Nanobody substitutions on a putative pre-16S rRNA nuclease

The surface covered by the binder was a mixed patch of the target, a putative bacterial pre-16S rRNA nuclease (the chain shown may be one domain of it). It combined helix faces rich in charged side chains, a strand with an exposed aromatic residue, and neighbouring loops. The binder was a nanobody. Structures and binding effects alike were computed, and nothing here was measured.

Target sequence: MVIISFDVGVKRIGVAVCDANQIIASPLKTLINNNNLDIELKKIFKEYNPEKILIGNPVNMDGSKNNSIDFIEKFVNKIKNLFPDKEIIFWDERLTSKDAEEIMIKANTSRKKRKNKIDMVAAALILRSYLNSNRLR

Starting nanobody sequence: EVQLLESGGGLVQPGGSLRLSCAASGRTFSRYSMAWFRQAPGKERELVSEILRSGKTNYADSVKGRFTISRDNSKNTLYLQMNSLKPEDTAVYYCNALSLLRGTNSDYWGQGTLVTVSS

Predicted complex (target, then binder):
């Protein structure tokens, strides 16, 4: 059963998927948050048919640190509209983008290539964290 | 932690108006992104309108200019004003609250209220 994860940004959305046995989380691609997003999402869901959707969410419950989250709320409602039968789970992404960028810098990746890969690697780190928590259960 | 109860549905003629209400029982109404979804017979559920925590609103193309979403945080109530109703607006309308809590599906739904647009 495949799980897909998203690291949602204003301009870019990182995508990762796991294998059918839910052991390995792998970066898949980065999507552009533009008018073609619906088409790209439908292609991915047709290919992988995931049972669950993870979305990275850094929002604090008490509201003491408030990043703009309008784009996350809009993305979640888009997913609910396009794929109404899929379960959506929010998972903590607090350090994933920074960690992904540090890894890519050490790998001597170009600035542009790093930006495109940071989001999909962050999505994979979110998914890996989720899979690890379930296995230890 | 939030219970949602829709009201205001009913039978109306084409061109008519209805105002849907969604009463929320809970202490932190203002922390939720709110939305109206609808499901017509034999069709999948679709997003009609949303009002984000920031107050920003969005509408499906099929209802733009005819429907207006609003919320009153002091009354814990979400509204949908539906004008110039068409037969294709016939559906069960669901109130939805979204909380972005870690590790859970923080998606809350009402039971729905039926809107029928027919002559």
């Amino acid at each position: 059963m495949v799980i897909i994860s998203f690291d949602v940004g204003v301009k870019r959305i990182g995508v990762a998927v796991c294998d059918a046995n839910q052991i390995i989380a792998s970066p898949l691609k980065t999507l552009i948050n533009n008018n073609n997003l619906d088409i790209e999402l439908k292609k991915i869901f047709k290919e992988y048919n995931p049972e669950k959707i993870l979305i990275g969410n850094p929002v604090n419950m008490d509201g003491s640190k408030n990043n703009s989250i309008d784009f996350i709320e809009k993305f979640v409602n888009k997913i609910k509209n396009l794929f109404p039968d899929k379960e959506i789970i929010f998972w903590d992404e607090r350090l994933t983008s920074k960690d992904a960028e540090e890894i890519m810098i050490k790998a001597n990746t170009s600035r542009k290539k790093r930006k495109n890969k940071i989001d999909m690697v962050a999505a994979a780190l979110i998914l890996r964290s989720y899979l690890n928590s379930n296995r230890l259960r | 932690e939030v219970q949602l109860l829709e009201s205001g549905g009913g039978l109306v003629q084409p061109g008519g108006s209805l105002r849907l209400s969604c009463a929320a029982s809970g202490r932190t109404f203002s922390r939720y992104s709110m939305a109206w979804f609808r499901q017509a017979p034999g069709k999948e559920r679709e997003l009609v309108s949303e009002i984000l925590r920031s107050g920003k609103t969005n509408y499906a193309d099929s209802v733009k200019g005819r429907f207006t979403i609003s919320r009153d945080n002091s009354k814990n109530t979400l509204y949908l004003q539906m004008n110039s109703l068409k037969p294709e607006d016939t559906a069960v309308y669901y109130c939805n609250a979204l909380s972005l809590l870690r590790g859970t599906n923080s998606d809350y739904w009402g039971q729905g209220t039926l809107v029928t647009v027919s002559s």

Numbering runs sequentially along each chain, so it does not follow antibody schemes. On the target, the helices supplied D70, E73, K74, N77 and K80, the strands N57, F90 and D92, and the loops M61 and P84. In the starting binder, CDR2 lay along the helices, with E50 hydrogen-bonded to N77 and L52 against D70, E73 and K74. CDR3 reached both regions: L98 and L100 met F90, while N96 and D107 held K80. Each variant below was built on the template, meaning the best design up to that point.

1. Note re S54Y + L101R: predicted to weaken affinity for the target. The template was kept. S54, in CDR2, had hydrogen-bonded to the target's D70, and L101, in CDR3, had made only slight contact with N57 and F90. The variant's model was too uncertain to show what replaced them. One possible reason is that tyrosine was too bulky for the small serine's place beside D70, but the pair was not separated.

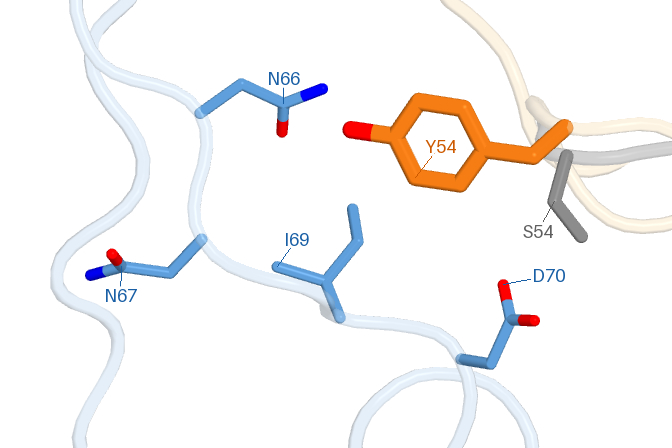
S54Y laid onto the earlier design's pose, with the old side chain in gray, the new one in orange and target residues N66, N67, I69 and D70 in blue. In every panel, a dashed line is a polar contact in that particular model; only those that persist from model to model count as bonds in the text.

2. It was S33D + L100M that was being evaluated, and the resulting binder was predicted to be looser than the template, which stayed in place. S33, in CDR1, had sat against the target's E73. L100, in CDR3, had touched F90 and made a backbone hydrogen bond to N57. No reliable model of the new contacts emerged. Aspartate would have brought a second negative charge near E73, a likely but unproven source of the loss.

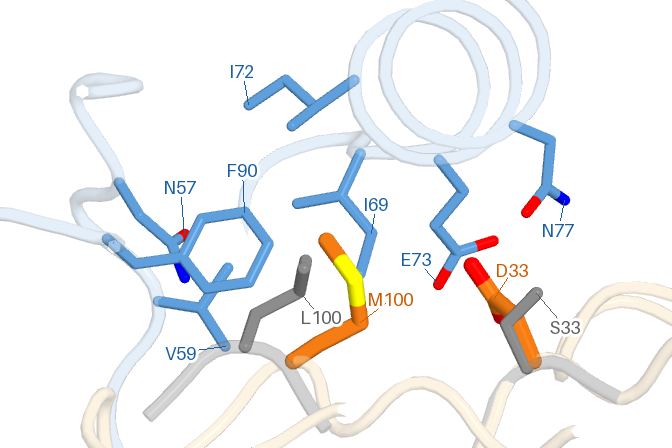
S33D and L100M laid onto the earlier design's pose, near target residues E73, N77, I72 and F90.

3. S99K + D107T appeared to impair binding to the target in the predictions, and the template did not change. Both positions are in CDR3. S99 had only grazed the target's F90, whereas D107 had formed a salt bridge with K80. The new contacts could not be modelled with confidence, but threonine carries no charge and could not have kept that salt bridge, which may explain the result.

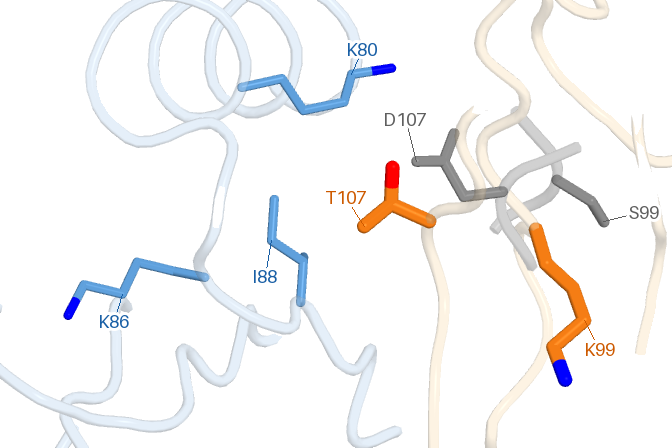
S99K and D107T, with target residues K80, K86 and I88.

4. Introducing L52F + N58D into the binder raised its predicted affinity for the target, and both substitutions entered the template. In CDR2, F52 kept the contacts L52 had made with the target's D70, E73 and K74. At position 58, asparagine had scarcely met K74, while aspartate formed a salt bridge with it, and the binder's E50 gained one too. Added negative charge beside a lysine probably helped, though the two substitutions were not tested apart.

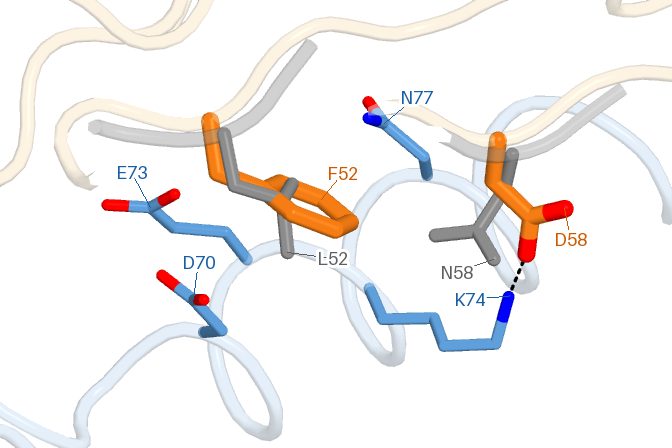
L52F and N58D, with target residues D70, E73, K74 and N77.

5. Note re S106H: predicted to improve affinity for the target. H106 joined the template. The CDR3 serine had hydrogen-bonded through its side chain to the backbone of the target's I88 and had touched I88 and F90. Histidine gave up I88 and kept F90. As this was a single substitution, the gain belonged to it, perhaps because an aromatic ring suited F90 better than a small hydroxyl group did.

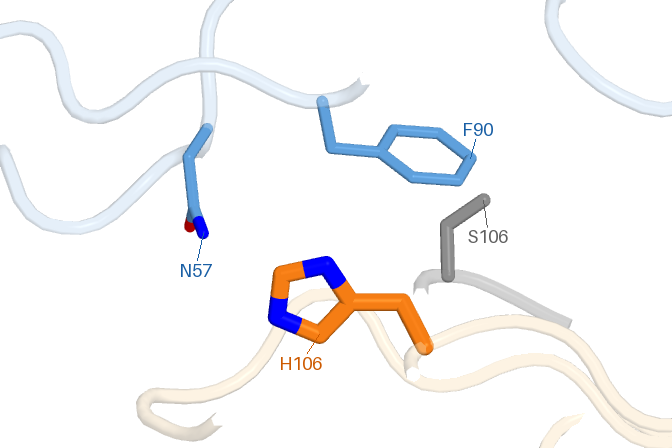
S106H, with the old binder laid onto the new pose, near target residues N57 and F90.

6. It was R53S + D107Y that was being evaluated, and the resulting binder was predicted to be looser than the template, which was retained. In CDR2, S53 hydrogen-bonded to the target's E73 through both backbone and side chain, where R53 had made only light contact. In CDR3, Y107 lay against K80 but could not replace D107's salt bridge. That lost charge pairing may have outweighed the gain at E73, although the pair left this open.

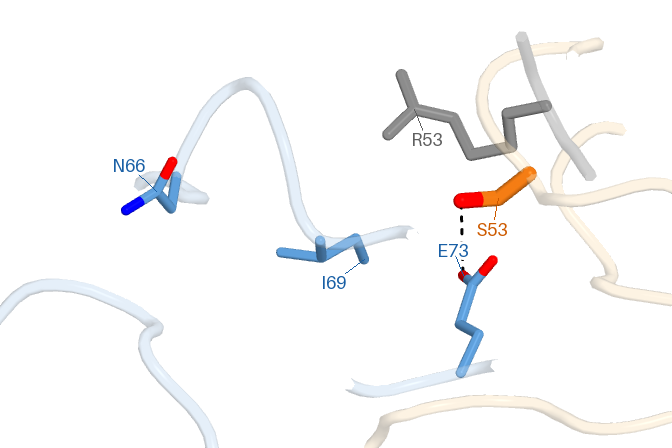
R53S, with target residues N66, I69 and E73.

7. F52L + T104E appeared to improve binding to the target in the predictions, and both substitutions were carried forward. L52 restored the starting residue in CDR2 and kept contact with the target's D70 and K74, but not E73. Nearby, K56 gained a salt bridge with D70, and R53 a backbone hydrogen bond to E73. E104, in CDR3, had no lasting contact with the target, just like T104 before it. The contacts did not show which substitution mattered.

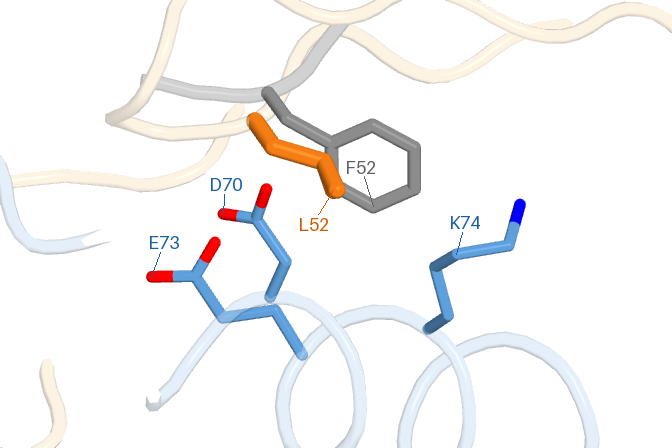
F52L, with target residues D70, E73 and K74.

8. Introducing K56I + L101G into the binder kept its predicted affinity for the target about level, and the template stayed as it was. In CDR2, K56's salt bridge with the target's D70 gave way to a faint touch from isoleucine. In CDR3, L101 lost its contact with M61, while G101 made a backbone hydrogen bond to N57. The new hydrogen bond may have offset part of what was lost.

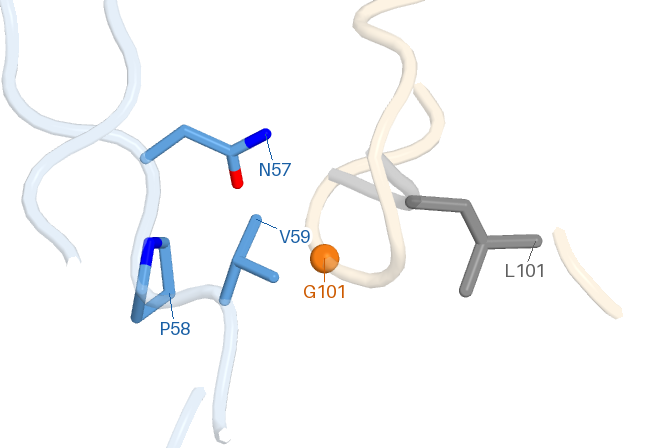
L101G, with the old binder laid onto the new pose, near target residues N57, P58 and V59.

9. Note re S33L + K56S: predicted to weaken affinity for the target by a large margin. The template was kept. S33 had rested against the target's E73, and K56 had paired with D70. The variant gave no dependable picture of either new side chain. Leucine is greasy and larger than serine, so it probably suited the spot beside acidic E73 poorly, but K56S was changed at the same time.

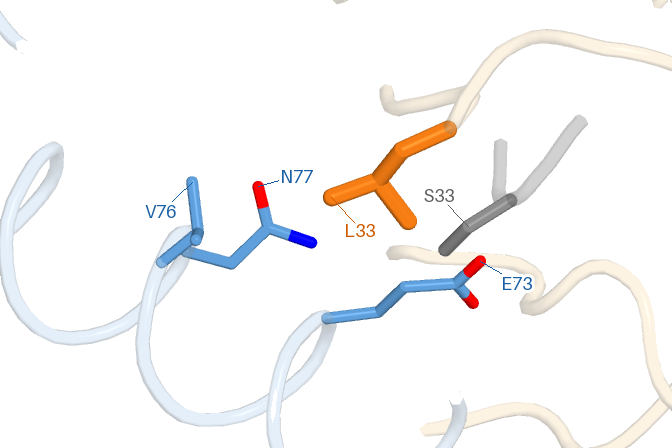
S33L, with target residues E73, V76 and N77.

10. It was L100R that was being evaluated, and the resulting binder was predicted to be far looser than the template, which remained in use. L100, in CDR3, had lain against the target's I72 and F90. R100 kept F90, reached I69 and hydrogen-bonded to N57 through both backbone and side chain, yet lost I72. The added hydrogen bonds evidently did not compensate, probably because a charged side chain fitted this apolar contact badly.

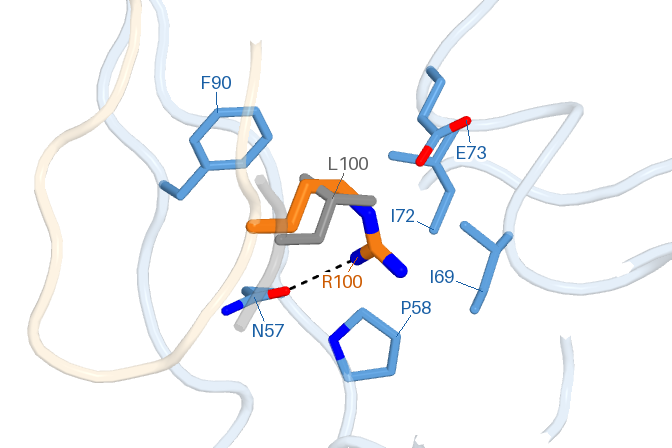
L100R, with target residues N57, P58, I69, I72, E73 and F90.

11. R31I + L101G appeared to have almost no effect on binding to the target in the predictions, and neither substitution was adopted. Position 31, in CDR1, had no lasting target contact with either residue. G101 again exchanged contact with M61 for a backbone hydrogen bond to N57. R53 also shifted, leaving I69 for G63 and the backbone of D62. These exchanges may roughly have balanced.

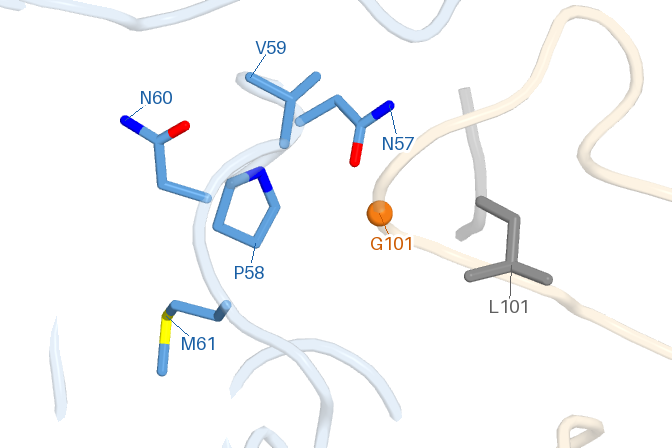
L101G, with target residues N57, P58, V59, N60 and M61.

12. Introducing L52N + L101K into the binder lowered its predicted affinity for the target sharply, and the template was unchanged. L52 had covered parts of D70 and K74 on the target, and L101 had touched M61. The variant's own contacts could not be modelled reliably. Both substitutions replaced an apolar side chain with a polar or charged one, a probable cause, but their shares could not be told apart.

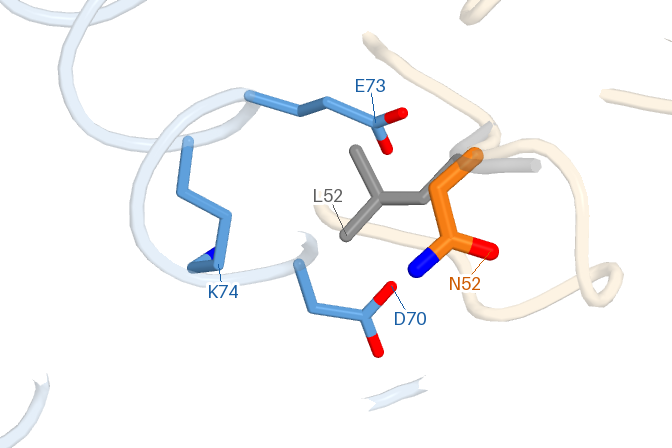
L52N laid onto the earlier design's pose, near target residues D70, E73 and K74.

13. Note re E50I + L98V: predicted to weaken affinity for the target severely. The template stayed. E50, in CDR2, had held K74 by a salt bridge and N77 by a hydrogen bond; I50 merely touched N77. D58's salt bridge with K74 vanished as well. In CDR3, L98 had met E73, V76 and F90, whereas the shorter valine reached only F90. Lost charge pairing and lost apolar contact could both have contributed.

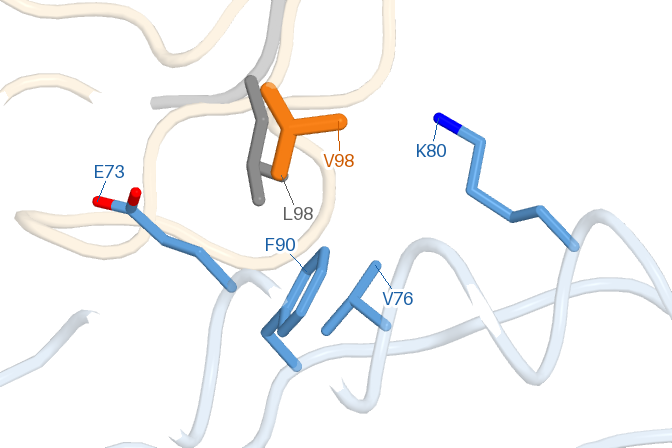
L98V, with target residues E73, V76, K80 and F90.

14. It was N96I + L101F that was being evaluated, and the resulting binder was predicted to be much looser than the template, which was kept. Both positions are in CDR3. N96 had hydrogen-bonded to the target's K80, and L101 had touched M61. The new arrangement was too uncertain to read. Isoleucine's side chain cannot form a hydrogen bond, so losing the hold on K80 was a plausible cause, though L101F may also have hurt.

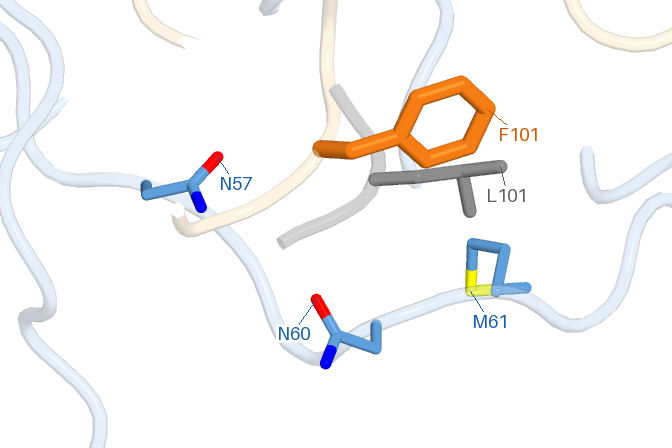
L101F laid onto the earlier design's pose, near target residues N57, N60 and M61.

15. S99L appeared to have next to no effect on binding to the target in the predictions, and the template was not altered. Neither serine nor leucine at this CDR3 position held a lasting contact with the target, which fits the flat result. Around it, R53 moved from I69 to G63, and R102 touched V59.

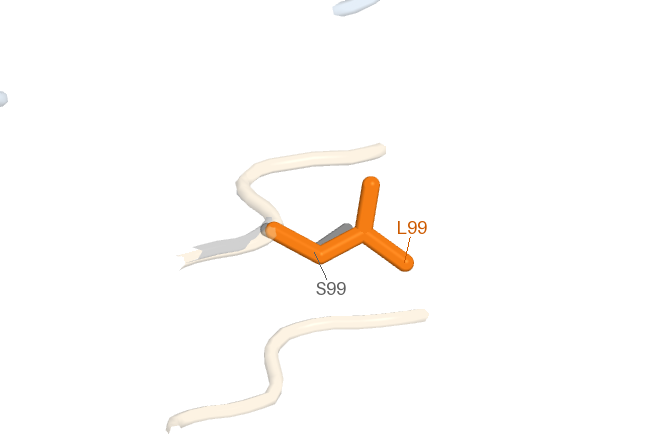
S99L, with no target residue close enough to be drawn.

16. Introducing S30P + K56Y into the binder kept its predicted affinity for the target about the same, and the template stood. Position 30, in CDR1, lacked lasting target contact before and after. Y56 left D70 and lay against K74. L52 regained E73, while E50 lost its salt bridge with K74 and R53 lost its contacts with I69 and E73. Why such a reshuffle came out level was not clear from the contacts.

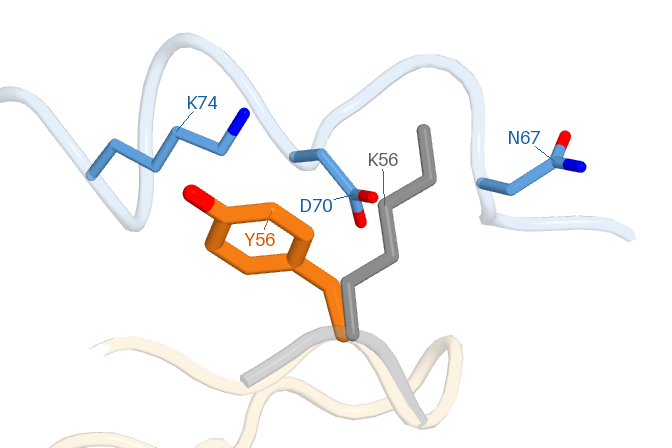
K56Y, with target residues N67, D70 and K74.

The best design overall was the variant from paragraph 7, which differed from the starting nanobody by N58D, T104E and S106H. It was predicted to bind far more tightly than the start.

Final nanobody sequence: EVQLLESGGGLVQPGGSLRLSCAASGRTFSRYSMAWFRQAPGKERELVSEILRSGKTDYADSVKGRFTISRDNSKNTLYLQMNSLKPEDTAVYYCNALSLLRGENHDYWGQGTLVTVSS

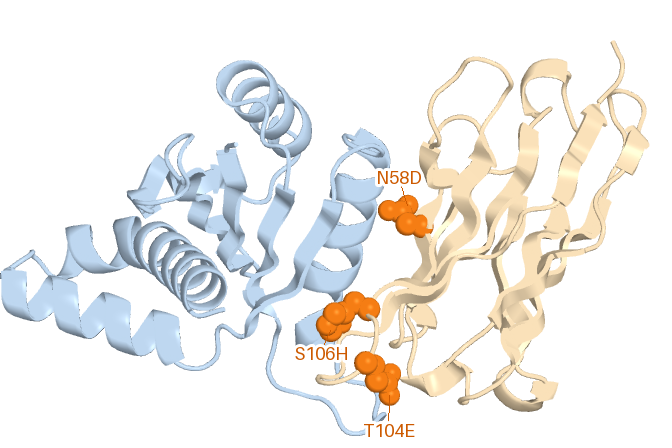
The whole final complex, with the target in pale blue, the binder in pale orange and the side chains that differ from the start as orange spheres.

What this target wanted from a binder

The predictions favored acids facing the target's lysines. D107 suited K80, and both variants that replaced it lost ground, though each carried a second substitution. E50 and D58 suited K74, but E50's salt bridge was not decisive alone, since one variant lost it and stayed level. A polar residue at 96 also appeared useful for K80.

Around F90 and I72, the predictions favored apolar or aromatic side chains. Leucine at 100 had the clearest support, because arginine failed there on its own, and histidine at 106 was the clearest single gain. Leucine was the safer choice at 98. At 52, leucine and phenylalanine both served, while asparagine appeared only in a losing pair.

Beside E73, a small, uncharged residue at 33 looked best; aspartate and leucine both came with losses, always in pairs. Position 101 tolerated glycine, whereas arginine, lysine and phenylalanine appeared only in losing pairs. Position 56 was forgiving, as isoleucine and tyrosine held level despite losing the salt bridge with D70. The main things to avoid were charge in the apolar pocket at 100, a second acid next to E73, and loss of the acids that met K74 and K80.